# An antibody Fv against a GIN domain-containing adhesin head protein

The target was an auto-transporter adhesin head GIN domain-containing protein from Bacteroidota, possibly a single domain of it: MVVTTANIMLLASQGTNLVIDAETKSTAELINIAGAVGIAEGHLTIKNCGKKQFADLLSIKTVYPKNITFDFTEIKV

The starting Fv was: VH: EVQLVESGGGLVQPGGSLRLSCAASGYTNLNSYSHWVRQAPGKGLEWVARVYPSDGSTSYNQKFKGRFTLSVDNSKNTAYLQMNSLRAEDTAVYYCARARTLWWGQGTLVTVSS VL: DIQMTQSPSSLSASVGDRVTITCRSSQSLDDIEVRNELHWYQQKPGKAPKLLIYTISLLNSGVPSRFSGSGSGTDFTLTISSLQPEDFATYFCSQQTDYSQTFGQGTKVEIK

Structure prediction before any mutation:
């Protein structure tokens, strides 16, 4: 089971680079994680994005686009 | 968690020099900016400079061009502000800050007076 | 570079009041990369500033939901929906680019 979003954001607040499974988080949670990572100038890689709507990915990207990677290399439909 | 501790402030005569230090602990990311921001007594915040520790690149507030030099020692997780040719108007609390000014130290007072 | 002007410079308020502070930039911040670097800070006497809100409206970790931010273009607002005793402080806005950072002059919120 993935650790809580609150614990992830605590790690982000320390400048930690994170890899997050998109299937375990809502879009709102991913936006919050992206913000917490970005303000601390960490890097967020989001895996398994295939089930998110494109508009949701855009919302996540616009927070701090230079600090985010979407990983499409493991997509399964 | 993340702590930033400034040191090196004090009383100095006009024309003098000081080197301020900012030691970071609990922080694991060297790919974030290190900033200096100052606040004169009773006044607002004024950005001084920043450095990117991983490549040493710097940006300065033009007001301080040529007098202040920002550097880093990554082995000590410490940033330095070398201040030369100090003037009375440089009297302020000097804060260090990291990342997009997310984390702040407690500040160190520099007083420039005869 | 971009100047930030806050209003009011100071205000007096009671616990439970709704407080609104505005910050105006000298240039439009409509470019998404510039807009995302608009932040609000809280500073208590004798203490360093503390990041409150970043990217106009995102709350920093541990910041209560009574704080909110909004705005676009040149006009940005910090709102405290129900003022608490710990909220009496000075508030600053800032913006930063790749090359510089500027702060508003501050807004002091005092107990009435």
């Amino acid at each position: 089971m993935v650790v809580t979003t609150a614990n992830i954001m605590l790690l982000a607040s320390q400048g930690t680079n994170l890899v997050i499974d998109a299937e375990t988080k809502s879009t709102a949670e991913l936006i919050n994680i992206a913000g917490a990572v970005g303000i601390a100038e960490g890097h967020l890689t989001i895996k398994n994005c295939g089930k998110k709507q494109f508009a949701d990915l855009l919302s996540i990207k616009t927070v701090y686009p230079k600090n985010i990677t979407f990983d499409f290399t493991e997509i399964k439909v | 968690e993340v702590q930033l501790v400034e040191s090196g402030g004090g009383l100095v005569q006009p024309g003098g020099s000081l080197r301020l230090s900012c030691a970071a602990s609990g922080y694991t990311n060297l790919n974030s900016y290190s900033h200096w921001v100052r606040q004169a007594p009773g006044k607002g915040l004024e950005w001084v400079a920043r450095v990117y520790p991983s490549d040493g690149s710097t940006s300065y507030n033009q007001k301080f061009k040529g007098r202040f030099t920002l550097s880093v020692d990554n082995s000590k997780n410490t940033a330095y502000l070398q201040m030369n040719s100090l003037r009375a108007e440089d009297t302020a609390v000097y804060y260090c800050a990291r990342a997009r000014t997310l984390w702040w130290g407690q500040g160190t007072l520099v007083t420039v007076s005869s | 570079d971009i100047q930030m002007t806050q209003s009011p410079s100071s205000l007096s308020a009671s616990v439970g009041d709704r407080v609104t502070i505005t910050c105006r930039s000298s240039q439009s911040l409509d470019d998404i990369e510039v807009r995302n670097e608009l932040h609000w800070y809280q500073q208590k006497p004798g203490k360093a500033p503390k990041l409150l809100i970043y990217t106009i409206s995102l709350l920093n970790s541990g910041v209560p939901s009574r704080f909110s931010g909004s705005g676009s273009g040149t006009d940005f607002t910090l709102t405290i929906s129900s003022l608490q005793p710990e909220d009496f402080a000075t508030y600053f806005c800032s913006q930063q680019t790749d090359y510089s950072q500027t702060f508003g002059q501050g807004t002091k919120v005092e107990i009435k």

The site centred on the target's helix from Gly35 to Ala40 and the loop residue Glu41 just beyond it, flanked by Gln14 and Gly15 on one side and Thr62 to Asn67 on the other. The heavy chain (HC) covered Gln14, Gly15 and Gly38 to Glu41, while the light chain (LC) lay over Gly35, Ala36 and Thr62 to Lys66. The two met at Ile39 and Tyr64.

All structures and binding effects here are computed predictions, and none is an experimental finding. Numbering is sequential along each chain, and residues without an HC or LC label belong to the target. Each trial was compared with the reference, the best design up to that point.

## The heavy chain around Ile39 and Glu41

The first trial combined HC R100K and HC W103L. HC Arg100 had hydrogen-bonded to Asn67 and the backbones of Gly38 and Ile39 while lying against Ile39, Glu41 and Tyr64; HC Trp103 had rested on Gln14 and Ala40. With both changes, the complex was predicted to form about as readily, and the reference stayed. The lysine kept the Ile39 backbone bond and traded the Gly38 and Asn67 bonds for a salt bridge to Glu41, while the leucine only grazed Ser13. The new charge pair may have offset the losses.

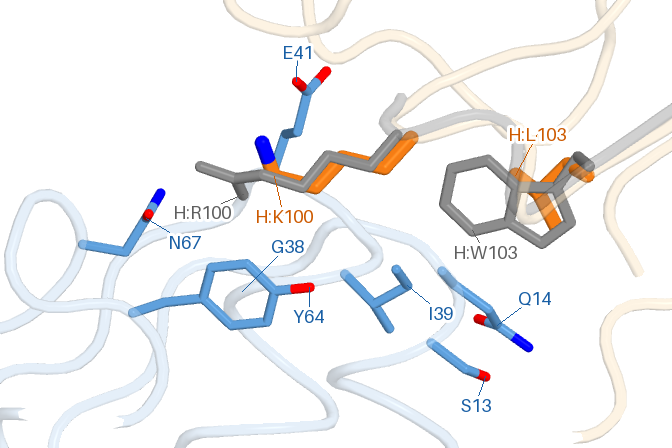
HC R100K and HC W103L near Gln14, Ile39, Glu41 and Tyr64, with old side chains in gray, new ones in orange and target residues in blue. These views use one predicted model apiece and draw its polar contacts as dashes; a bond that most other predictions lack is treated as absent in the text.

Next came HC N29R with HC S32L. HC Asn29 had hydrogen-bonded to the Glu41 backbone, and HC Ser32 had sat against that same residue. Predicted binding worsened. The variant had no reliable docked position, so its contacts could not be read, but two larger side chains may have crowded the approach to Glu41.

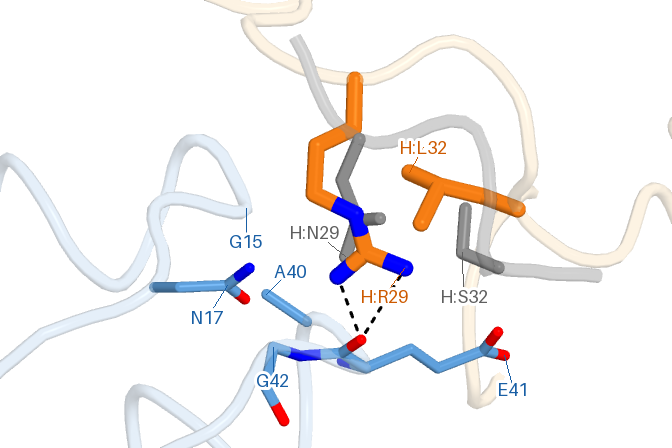
HC N29R and HC S32L near Gly15, Ala40 and Glu41.

HC S32L was then paired with HC L102E, which replaced a leucine lying on Ile39 and Ala40. We would expect this variant to bind more weakly than the reference. Again the Fv found no convincing placement. Burying a carboxylate against nonpolar side chains is usually costly, although the leucine beside Glu41 could equally have been responsible.

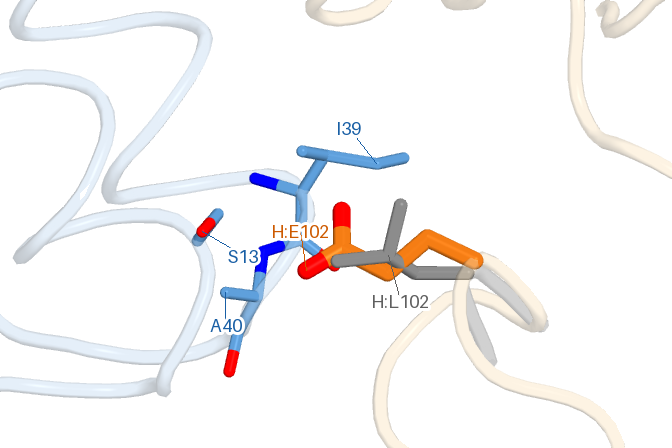
HC L102E near Ser13, Ile39 and Ala40, with the variant laid onto the earlier design's pose.

HC S32D altered the serine beside Glu41 on its own. The predicted result was an impaired binder, with no dependable geometry for the complex. Repulsion between neighbouring carboxylates was plausible, but since both leucine variants had also fared worse, limited room may have been the common problem.

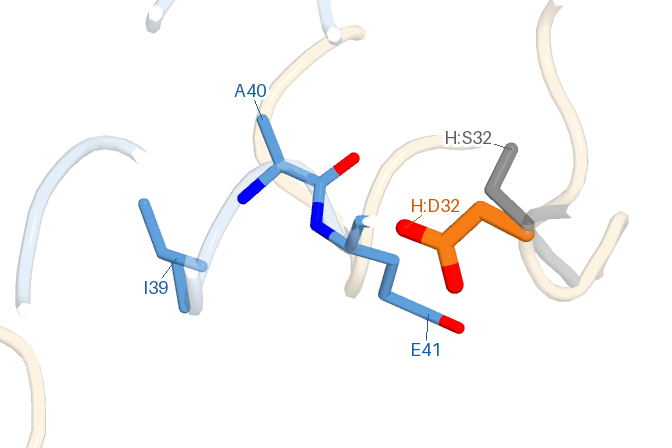
HC S32D near Ile39, Ala40 and Glu41, with the variant laid onto the earlier design's pose.

## The Gly15 edge and the Tyr64 flank

HC Y27F and HC N29H changed the tyrosine resting on Gly15 and the asparagine bonded to the Glu41 backbone. The modelled complex formed about as readily as before, so neither was kept. The phenylalanine still lay on Gly15, and the histidine now touched Gly15 and hydrogen-bonded to its backbone. One backbone bond had apparently stood in for another.

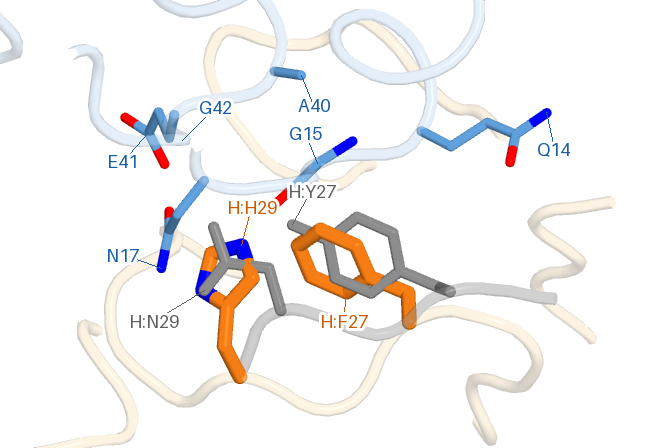
HC Y27F and HC N29H near Gln14, Gly15 and Glu41.

HC N29S shortened the same asparagine, and LC H39F replaced a histidine that only brushed Ile39 and Tyr64. Predicted binding held, leaving the reference unchanged. The serine made no lasting contact, whereas the phenylalanine settled against Ile39. Either the added nonpolar contact balanced the lost hydrogen bond, or neither mattered much.

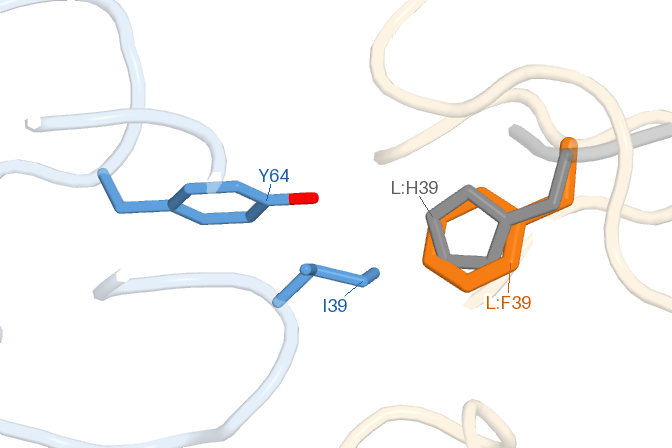
LC H39F near Ile39 and Tyr64.

HC Y27F, at the Gly15 contact, returned alongside LC E37D, which shortened a glutamate at the fringe of Tyr64. This variant was expected to bind more strongly, and it became the reference. The phenylalanine now only skimmed Gln14, and the aspartate remained marginal to Tyr64. These contacts did not explain the gain, and neither change had been tried alone.

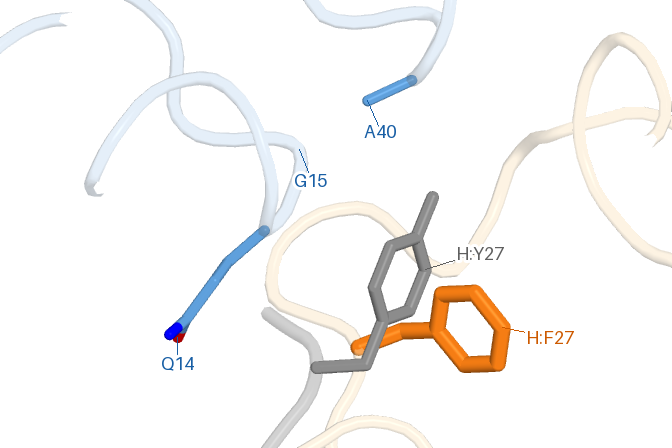
HC Y27F near Gln14, Gly15 and Ala40.

## The central helix and Glu41

HC N31H changed a residue in slight contact with Glu41. It came with LC Y54N, which removed a framework tyrosine that hydrogen-bonded to the backbones of Gly35 and Ala36 and lay across Gly35, Ile39 and Tyr64. The prediction was a poorer binder. The histidine stayed peripheral, and the asparagine touched Ile39 and bonded to Tyr64 but no longer reached the helix backbone. Elsewhere, HC Ser32 gained a hydrogen bond to Glu41, LC Leu58 met Ile31, and HC Arg100 lost a backbone bond to Glu41. The tyrosine's lost grip on the helix seemed the likelier cause.

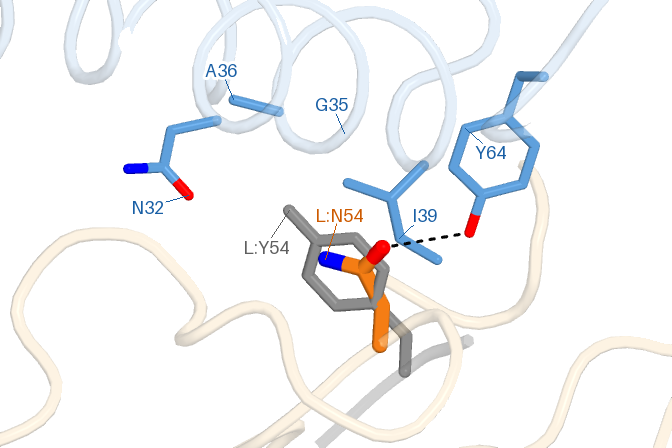
LC Y54N near Gly35, Ala36, Ile39 and Tyr64.

HC Y33H was a single change to a tyrosine that leaned on Glu41 and bonded to it through the backbone. With the histidine, the complex was predicted to form more readily, and this became the reference. The old contacts survived and the new side chain added its own hydrogen bond to Glu41, although HC Arg100 lost its backbone bond to that residue. The compact imidazole probably placed a donor where the longer tyrosine could not.

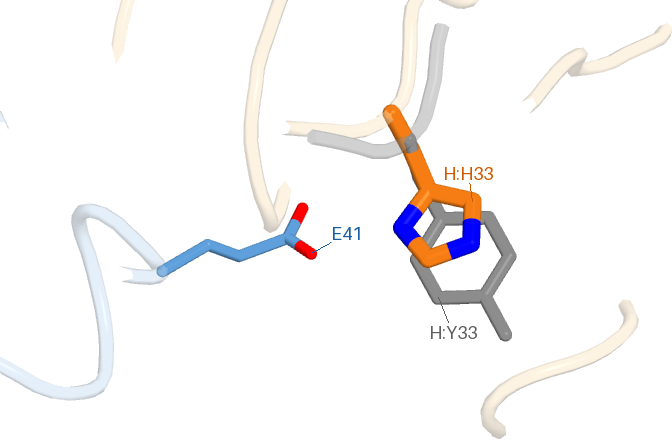
HC Y33H beside Glu41.

HC A99G removed a methyl group seated on Ala40 and Glu41, while LC L58I reshaped a leucine that grazed Gly35 and Val63. Computed binding declined. The glycine made only glancing contact with Ile39 and Glu41, as did the isoleucine with Asn32. Glycine may have left a gap and loosened the loop, though its effect was not isolated.

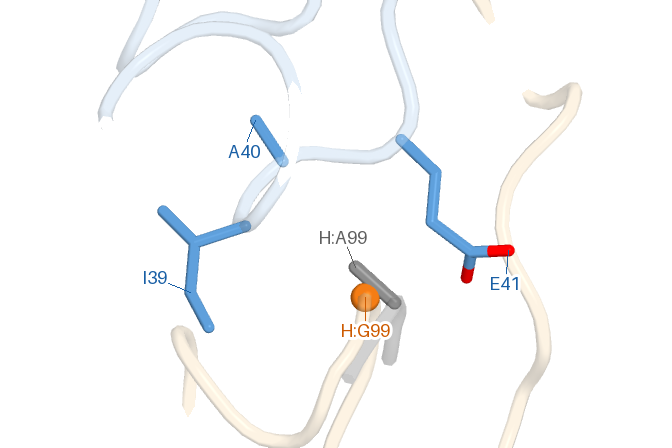
HC A99G near Ile39, Ala40 and Glu41.

HC L102Y enlarged the leucine on Ile39 and Ala40. It was combined with LC R35A, which cut back an arginine that lay on Tyr64 and bonded to the backbones of Thr62 and Val63. We would expect weaker binding than the reference's. The tyrosine kept the leucine's contacts and reached Ser13, but the alanine fell out of contact, and LC Tyr54 lost its bond to Gly35. Losing the arginine's hold on exposed backbone was the more obvious cost.

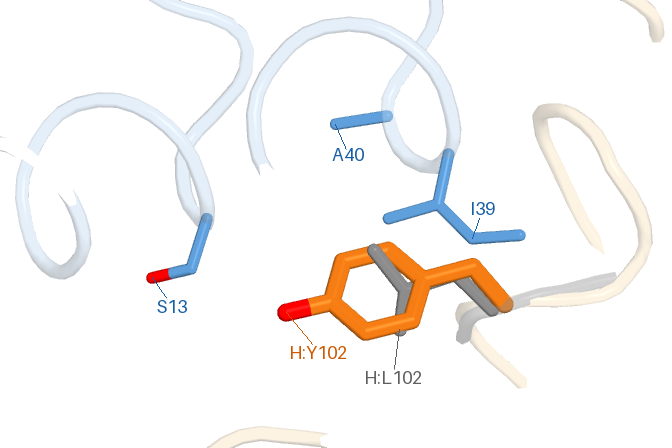
HC L102Y near Ser13, Ile39 and Ala40.

HC L102F and LC Y54W enlarged both the leucine on Ile39 and Ala40 and the tyrosine bonded to Gly35 and Ala36. The result was predicted to be a severely impaired binder, and no trustworthy complex emerged. Tyrosine had been accommodated at HC position 102, so suspicion fell mainly on the tryptophan. Like the earlier asparagine, it could not present a hydroxyl to the helix backbone, and its bulk may have added a clash.

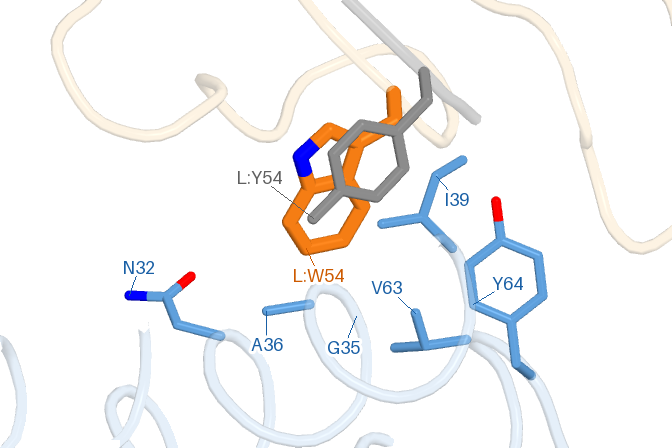
LC Y54W near Gly35, Ala36, Ile39 and Tyr64.

## Light-chain CDR2 and its neighbours

HC G26N changed a glycine with no persistent target contact, and LC T55I replaced a threonine hydrogen-bonded to Tyr64. The modelled complex formed more readily, and both changes entered the reference. The asparagine stayed clear of the target, while the isoleucine nestled against Val63 and Tyr64. HC Phe27 also gained contact with Gln14, as HC Thr28 lost its contact with Thr16. Nonpolar packing on Val63 and Tyr64 may have been worth more than the hydrogen bond, although an indirect effect of the asparagine remained possible.

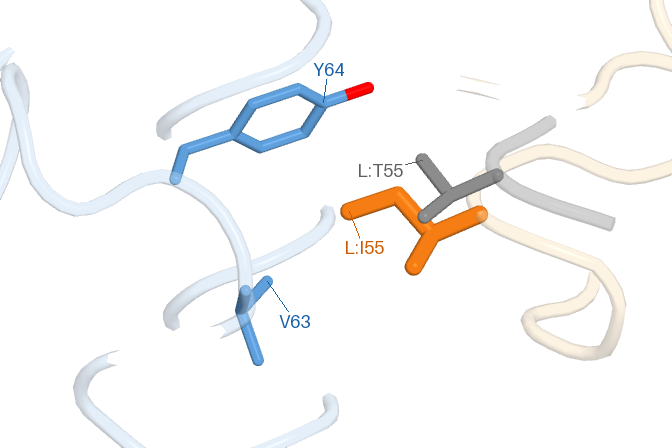
LC T55I near Val63 and Tyr64.

HC R100Y replaced the arginine bonded to Gly38, Ile39 and Asn67, and LC S61P replaced a serine that did not engage the target. Predicted binding worsened sharply. The tyrosine kept the Ile39 backbone bond and the packing but lost the Gly38 and Asn67 bonds, and HC Phe27 left Gln14. The proline touched Met9. Unlike lysine, tyrosine offered no compensating salt bridge, which could explain the drop, though proline might also have strained its loop.

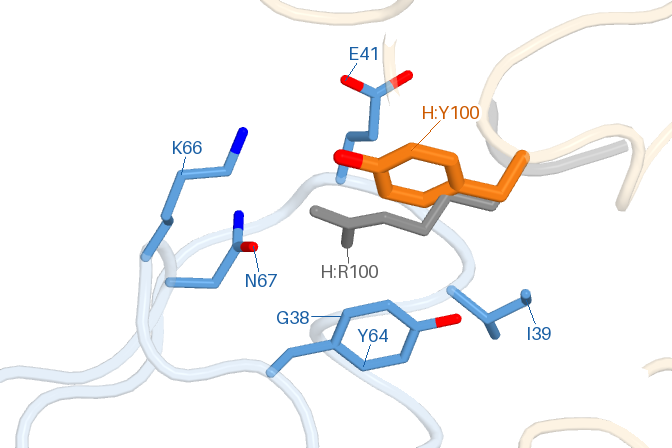
HC R100Y near Gly38, Ile39, Glu41, Tyr64 and Asn67.

LC I56A and LC S61F changed two residues that had no regular contact with the target. This variant was expected to bind more strongly, and it became the reference. The alanine remained out of contact, but the phenylalanine spread over Ala6, Met9 and Leu10, and HC Phe27 gained contact with Ala40. Covering this nonpolar helix face, which proline had reached only at Met9, was the likeliest source of the gain, though the changes were not separated.

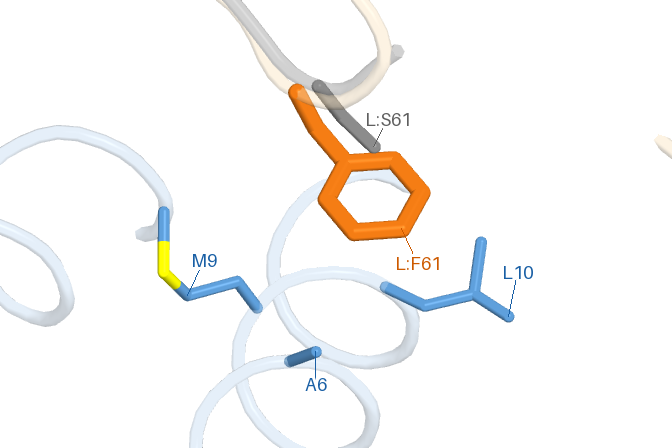
LC S61F near Ala6, Met9 and Leu10.

## The whole interface

The best design carried HC G26N, Y27F and Y33H with LC E37D, T55I, I56A and S61F. It was predicted to bind far better than the starting Fv, with a confidently modelled interface.

Its sequence was: VH: EVQLVESGGGLVQPGGSLRLSCAASNFTNLNSHSHWVRQAPGKGLEWVARVYPSDGSTSYNQKFKGRFTLSVDNSKNTAYLQMNSLRAEDTAVYYCARARTLWWGQGTLVTVSS VL: DIQMTQSPSSLSASVGDRVTITCRSSQSLDDIEVRNDLHWYQQKPGKAPKLLIYIASLLNFGVPSRFSGSGSGTDFTLTISSLQPEDFATYFCSQQTDYSQTFGQGTKVEIK

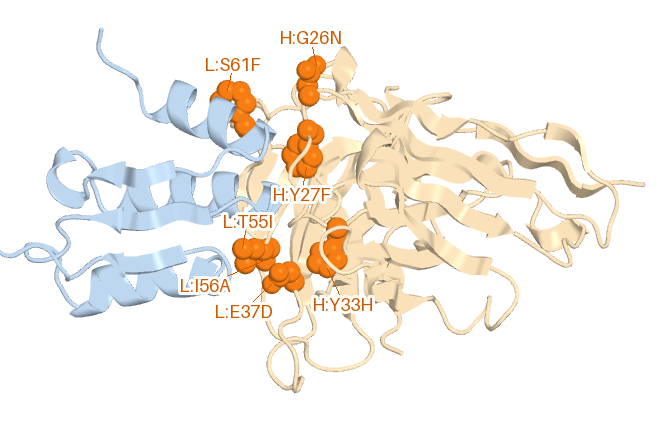
The final complex, with the target in pale blue, the binder in pale orange and side chains that differ from the start as orange spheres.

The predictions favored hydrogen-bond donors aimed at exposed target backbone: LC Tyr54 at Gly35 and Ala36, LC Arg35 at Thr62 and Val63, and HC Arg100 at Gly38, where lysine also appeared tolerable. Around Glu41 they favored compact side chains, namely HC Ser32, HC Ala99 and the hydrogen-bonding HC His33, the only gain traced to a single change.

Nonpolar surfaces called for nonpolar partners: HC Leu102 on Ile39 and Ala40, HC Phe27 between Gln14 and Ala40, LC Ile55 on Val63 and Tyr64, and LC Phe61 on Ala6, Met9 and Leu10. The predictions argued against an acidic or larger residue at HC position 32, an acid at HC position 102, glycine at HC position 99, and removing the side chains that bonded to target backbone at the core of the site, though most of that evidence came from paired changes.